Designing a minibinder against cytokinin riboside 5'-monophosphate phosphoribohydrolase

The target enzyme, from Erysipelotrichaceae (possibly a single domain): MRQIGVAVYGGASNDVASSYLQAARKIGSGLAERGWRLVNGAGDTGMMGAATCGAHELGGDTVGIAPFFFRQPGVLYDNGNDTIYTRTMRERKAFMESLSNAFITTPGGIGTLEEFYEILTLKQLGQLDAPLVLLNLNGYYDLLLKAMDKMTEEGFIHESTLDLFQVCNTVEEIFAYLDKELASLTRS

The starting binder, 64 residues long: SIYSKEEYIAFVKSQAKGMRKVMSKDPSDETKAIIKSLARVALEVAEELGMEKEIKQLKEIISQ

Backbone model:
Amino acid sequence: MRQIGVAVYGGASNDVASSYLQAARKIGSGLAERGWRLVNGAGDTGMMGAATCGAHELGGDTVGIAPFFFRQPGVLYDNGNDTIYTRTMRERKAFMESLSNAFITTPGGIGTLEEFYEILTLKQLGQLDAPLVLLNLNGYYDLLLKAMDKMTEEGFIHESTLDLFQVCNTVEEIFAYLDKELASLTRS
Amino acid sequence: SIYSKEEYIAFVKSQAKGMRKVMSKDPSDETKAIIKSLARVALEVAEELGMEKEIKQLKEIISQ
């Protein structure tokens, strides 16, 4: 039976309120409880690191995807076991997408938003049909959501674009949503 | 090469381990194709370094 994979995007900083990191840990453990694989960008800090820790605490399966730098060598990511390296950032995005049946965007910065908007664009173009969650923990994304309302108001995006993702305010809401959306994939 | 031998060894071991784990879980055809493409690169590195265990593992991945 094909394993369900869930991509988790989020900020890399540990210097954030503990409630953010606690929520990420709960996401990781919730994935592990369901036997769903956590897919992340191989970060070992911040939201991605906390989610990985939460999954591993329950023996959950995780996979990290990171680019391998050929011209400017850096330290290889060591965020635990099961990292797979790609040749380019574009290849990393494609691989994460191929492994994932749902996408959770947690609080983060520019890179997190880039990944959110990439998935949203693929859904708008009909090239991806998977649940996309935006976790608005502590109201973190309130202003982003207002900006998207302004884009709709000004005619730069259709109102239907806002139906392509689900805003959740808590981890419990995320799993209530994903349990329903992924129910057809959990049948043998 | 501007990477150390140790870094290439770690790279090959990480590729083989992660790819085997994903391949054991009934991956989609798209995921298989991407893994095989990445495994061919890792195999070249493994062969250059004489990493016999990983060579065998990567060849098995590619043949699936």
């Amino acid at each position: 039976m094909r394993q369900i994979g869930v991509a988790v995007y989020g900020g890399a900083s540990n210097d954030v309120a503990s409630s953010y990191l606690q929520a990420a840990r709960k996401i990781g453990s919730g994935l592990a409880e369901r036997g769903w694989r956590l897919v992340n960008g191989a970060g070992d800090t911040g939201m991605m690191g906390a989610a990985t820790c939460g999954a591993h605490e329950l023996g959950g399966d995780t996979v990290g995807i990171a680019p391998f730098f050929f011209r400017q060598p850096g330290v290889l990511y060591d965020n635990g076991n099961d990292t797979i390296y790609t040749r380019t950032m574009r290849e990393r995005k494609a691989f994460m997408e191929s492994l994932s049946n749902a996408f959770i965007t947690t609080p983060g910065g520019i890179g997190t938003l880039e990944e959110f908007y990439e998935i949203l664009t693929l859904k708008q173009l009909g090239q991806l049909d998977a649940p996309l969650v935006l976790l608005n923990l502590n109201g973190y994304y309130d202003l982003l959501l207002k900006a998207m309302d302004k884009m709709t108001e000004e005619g730069f995006i259709h109102e239907s674009t806002l139906d392509l993702f689900q805003v959740c305010n808590t981890v419990e809401e995320i799993f209530a949503y994903l349990d329903k959306e992924l129910a057809s994939l959990t049948r043998s | 090469s501007i990477y150390s031998k140790e870094e290439y060894i770690a790279f090959v071991k990480s590729q083989a381990k992660g790819m085997r784990k994903v391949m054991s879980k009934d991956p989609s055809d798209e995921t298989k194709a991407i893994i095989k493409s990445l495994a061919r690169v890792a195999l070249e590195v493994a062969e250059e370094l004489g990493m016999e265990k990983e060579i065998k593992q990567l060849k098995e991945i590619i043949s699936q």

The site centers on the target strand from T83 to T86, which offers both hydrophobic side chains and backbone groups for hydrogen bonding. Around it lie the target's aromatic-rich loop from F68 to Y77, a helix carrying F95 and S98, the acidic D61 and D82, and the N-terminus. The binder meets this surface with its first two helices and adjoining loops. All structures and binding outcomes here come from computational prediction, and none has been measured.

1. S14Y replaces a helix 1 serine that hydrogen-bonds to the backbone of target T83 and rests against Y85. The calculation strongly disfavors this variant and finds no reliable placement for it. Tyrosine probably crowds the strand while giving up the short-range hydrogen bond. The starting sequence remains the working design.

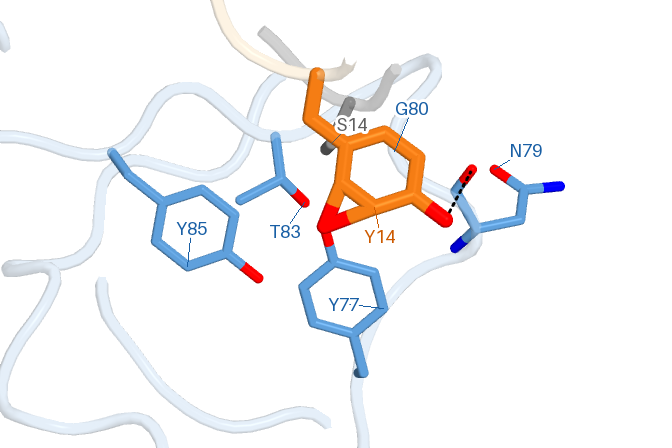
S14Y near target Y77, T83 and Y85, with the old side chain in gray, the new one in orange and target residues in blue. In every panel, a dashed line is a polar contact in that particular model; the text counts only contacts that most of the models share.

2. V22T, D26E and I35E come together. Binder V22 grazes target V63, I84 and L99, the loop residue D26 contacts target M1 and hydrogen-bonds with R2, and I35 in helix 2 lies against target F95. Predicted affinity falls sharply, leaving no trustworthy complex. A charge beside F95 is a plausible cause, though the three effects cannot be separated.

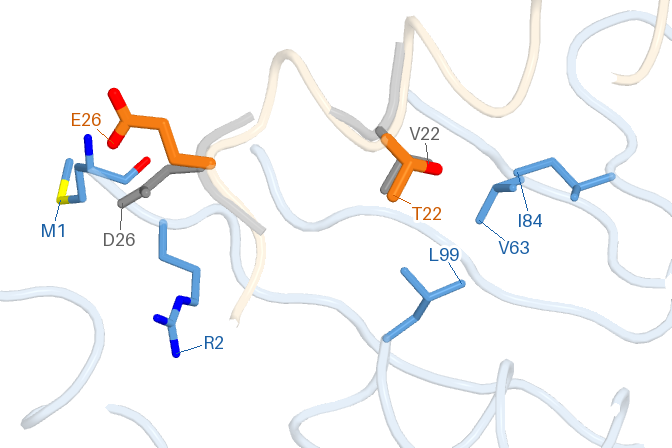
D26E and V22T laid onto the earlier design's pose, with target M1, R2, V63, I84 and L99.

3. F11Y adds a hydroxyl to a helix 1 ring that sits against target F68 and Y85. The variant ranks far higher and becomes the working design. Y11 has the same partners, so the contacts do not explain the gain. The hydroxyl may suit a partly exposed edge of this aromatic cluster.

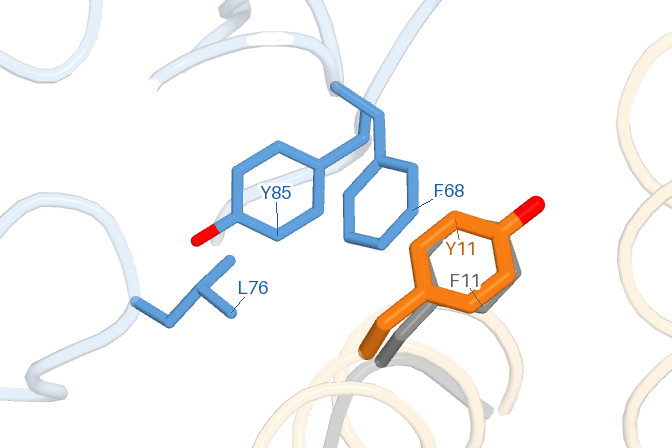
F11Y beside target F68, L76 and Y85.

4. S14N, Q15S and V22Q all alter helix 1. Binder S14 and Q15 hydrogen-bond to the target backbone at T83 and Y85, respectively, while V22 brushes the hydrophobic patch around target I84. By the model, this variant is much less likely to bind, and its placement is uncertain. Disturbed strand hydrogen bonds or an amide facing nonpolar side chains could be responsible.

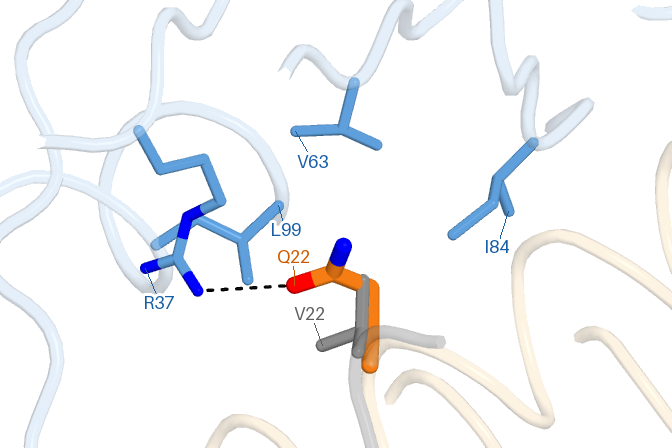
V22Q with target R37, V63, I84 and L99.

5. Y3H, E7L and K25L change the N-terminal loop and both ends of helix 1. In the working design, Y3 touches target F68 and F70, E7 touches target L76, and K25 contacts target Q3 and forms a salt bridge with D61. The combination is predicted to be severely damaging. H3 has no stable partner, L7 meets target F68, and L25 lies against target R37 while its backbone bonds to R2. Binder D26 also loses its packing against R2. The missing aromatic contacts and salt bridge may both matter.

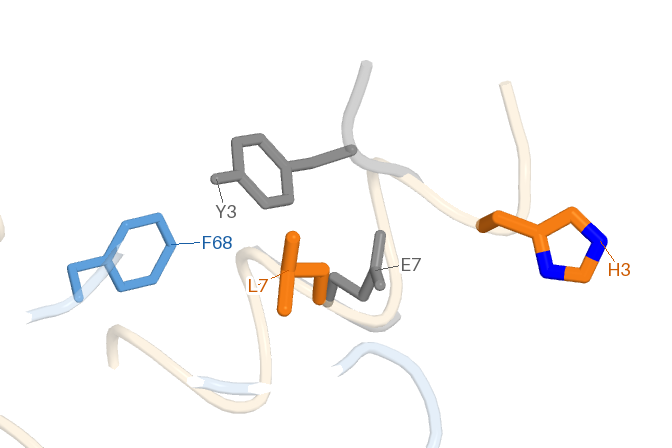
Y3H and E7L near target F68, with the old binder laid onto the new pose.

6. Q15F replaces the glutamine that covers target I84 and Y85 and bonds to the Y85 backbone. The variant ranks far lower, with no dependable bound structure. Phenylalanine is bulkier and cannot form that hydrogen bond, which suggests that hydrophobic contact alone is insufficient here.

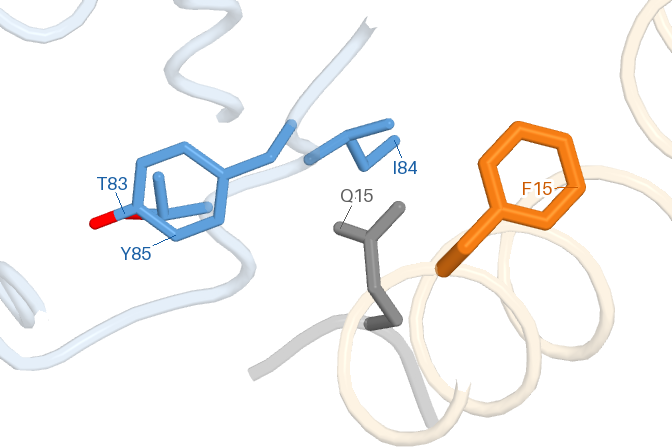
Q15F beside target T83, I84 and Y85.

7. L38V shortens a helix 2 side chain seated on target T86 and F95. Predicted affinity drops steeply. V38 only skims target I84, Y85 and T86 and no longer reaches F95. Leucine's extra length probably fills the space between the target's strand and helix, and valine is also a poorer helix former.

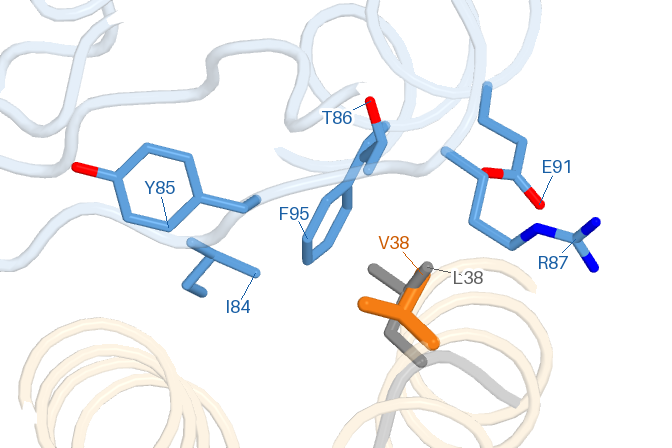
L38V with target I84, Y85, T86 and F95.

8. M19L, T31A and I34H span helices 1 and 2. Binder M19 touches target I84, T31 hydrogen-bonds to the side chain and backbone of target S98, and I34 touches target F95. The calculation favors the set, and all three enter the working design. L19 retains I84, A31 rests on S98 without the hydrogen bonds, and H34 covers target A94 and F95. Binder E7 and V22 gain packing with target Y77 and I84, respectively, while K21 loses packing with target D82. A closer fit may outweigh the lost bonds, but no single replacement can be credited.

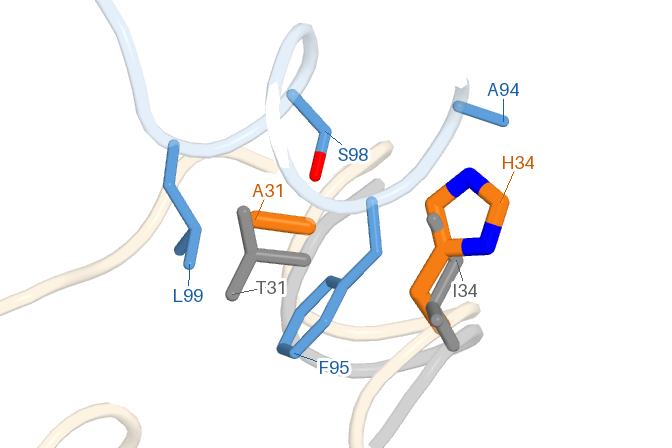
I34H and T31A facing target A94, F95, S98 and L99.

9. K5R and E52K alter binder positions with no lasting target contact, while H34I restores isoleucine opposite target A94 and F95. The ranking is essentially unchanged, so the working design stays. I34 touches both of those residues; binder Y3 gains target R71, and E7 loses target Y77. This hints that histidine was not the main source of the previous gain.

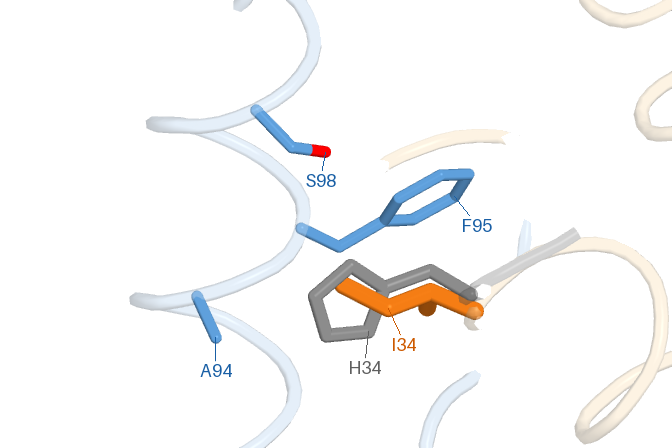
H34I beside target A94, F95 and S98.

10. I2K puts a charge on an N-terminal loop position that has no consistent partner in the working design. It is predicted to be tolerated, without benefit, and is not kept. K2 merely grazes target F69 and probably stays mostly in solvent. Binder E7 again loses target Y77 at no evident cost.

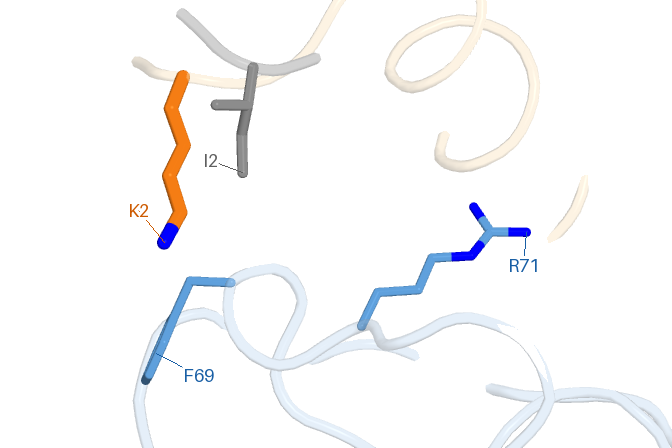
I2K near target F69 and R71.

11. S14M, L38M and V41S replace the serine bonded to target T83, the leucine against target T86, E91 and F95, and the valine against target R87. The variant ranks lower. M14 touches target L76 and Y85 without the hydrogen bond, M38 contacts target I84, T86 and F95, and S41 hardly reaches R87. Binder Q15 loses target I84, although K21 gains packing with target D82 and K25 pairs with target D61. Losing the serine's bond is a reasonable suspect, consistent with the other replacements at 14.

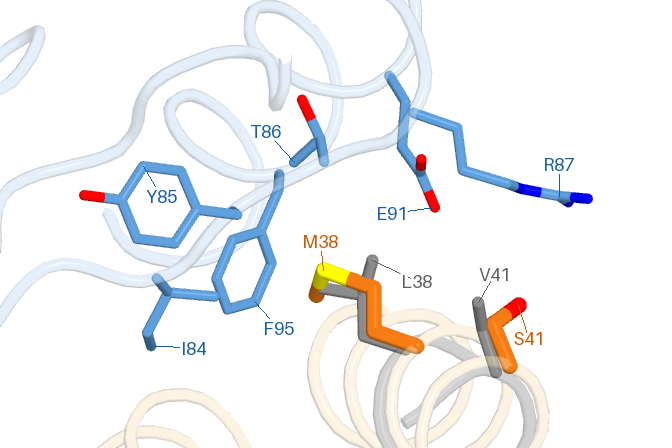
L38M and V41S with target I84, T86, R87 and F95.

12. V41A trims the helix 2 valine that leans on target R87. Predicted affinity holds about level, and the working design keeps valine. A41 still contacts R87, though binder E7 loses target Y77. Valine's extra methyl groups seem to add little.

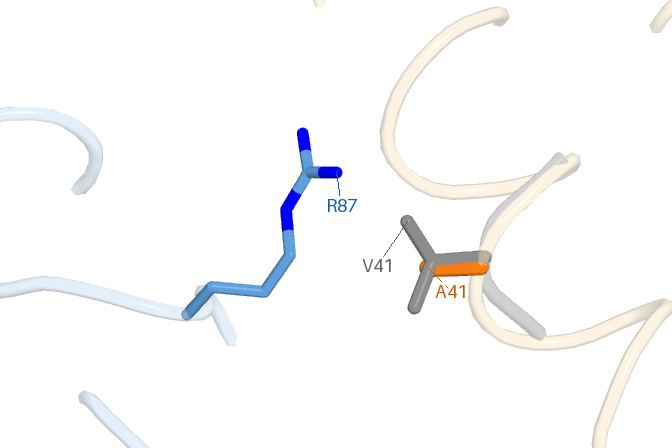
V41A beside target R87.

13. E7Y, Y8D and D26K redistribute charge. Binder E7 touches target L76 and Y77, Y8 touches target F68, and D26 contacts and hydrogen-bonds to target R2. This variant is disfavored by the calculation. Y7 spreads over target F68, G74, V75 and L76, but D8 disengages, K26 only brushes target M1 and R2, and binder Y3 loses packing with target F69. Removing the ring at 8 and placing lysine near an arginine may cost more than Y7 offers.

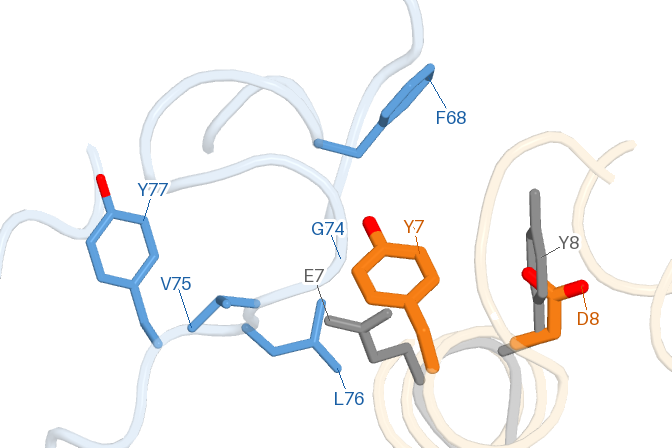
E7Y and Y8D with target F68, G74, V75, L76 and Y77.

14. K21V, S28R and A31S lie in and around the loop joining helices 1 and 2. Binder K21 forms salt bridges with target D61 and D82 and bonds to the T62 backbone, S28 lightly touches target R2 and S98, and A31 rests on S98. The model makes binding far less likely. R28 hydrogen-bonds to the target backbone at S98 and S100, and S31 bonds to S98, but V21 only grazes target R37. The new bonds apparently cannot compensate for leaving the acidic pair without K21.

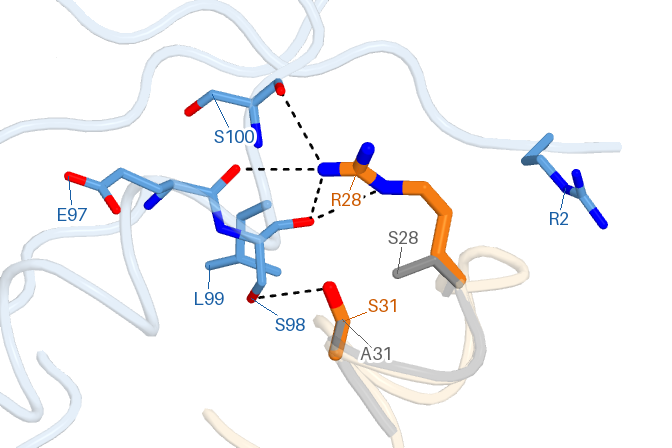
S28R and A31S near target R2, S98 and S100.

15. A10Y and E48K change binder positions without a regular target partner, and Q15N shortens the amide bonded to the backbone of target Y85. Predicted affinity rises, and all three are carried forward. Y10 lies against target L76 and Y85 and hydrogen-bonds to Y85 and the Y77 backbone. N15 preserves glutamine's interactions, and K48 stays off the interface. Binder E7 exchanges its contact with target Y77 for a salt bridge to R71, packing with G74 and a bond to the V75 backbone. Y10 is the likeliest contributor, although it is never tested alone.

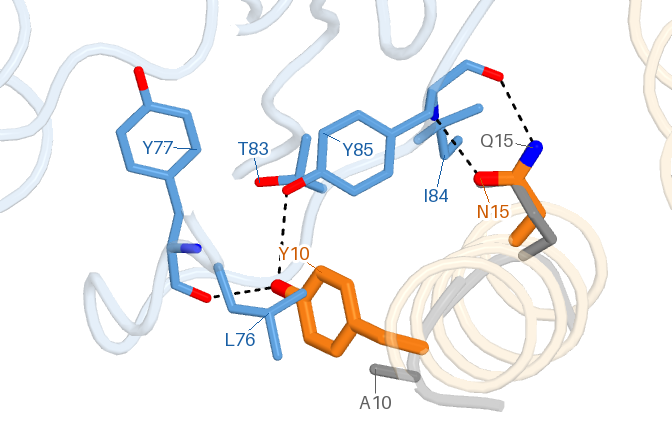
Q15N and A10Y with target L76, Y77, I84 and Y85.

The best design overall carries A10Y, F11Y, Q15N, M19L, T31A, I34H and E48K. It ranks far above the start and has a confidently predicted interface.

Its sequence: SIYSKEEYIYYVKSNAKGLRKVMSKDPSDEAKAHIKSLARVALEVAEKLGMEKEIKQLKEIISQ

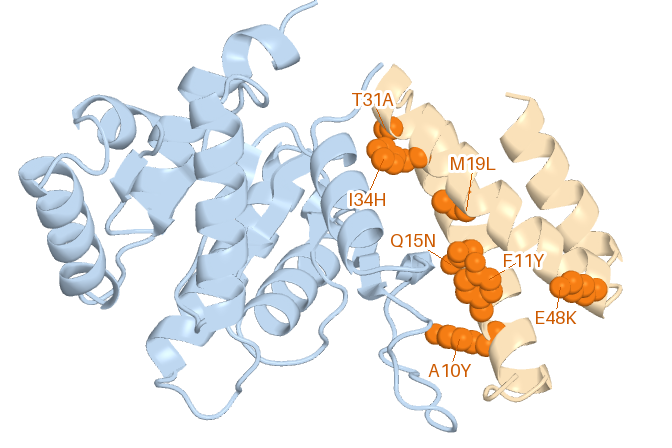
The final complex, with the target in pale blue, the binder in pale orange and side chains that differ from the start as orange spheres.

For this target, the predictions favor a binder that hydrogen-bonds to the T83 to Y85 backbone through a small serine at 14 and an amide, asparagine or glutamine, at 15. Next to these they favor aromatic rings against target F68, L76 and Y85. Tyrosine at binder position 11 has the clearest support, while the case for tyrosines at 3, 8 and 10 comes from combined replacements.

Toward target F95, the predictions favor leucine at binder position 38. Less directly, they support hydrophobic residues at 19, 22 and 35, alanine at 31, lysine at 21 facing the target's acidic patch, and aspartate at 26 beside target R2. Binder positions 2, 34 and 41 appear more permissive. By the model, the things to avoid are bulky rings at 14 or 15, a shorter side chain at 38, and probably a charge at 35 or the loss of K21.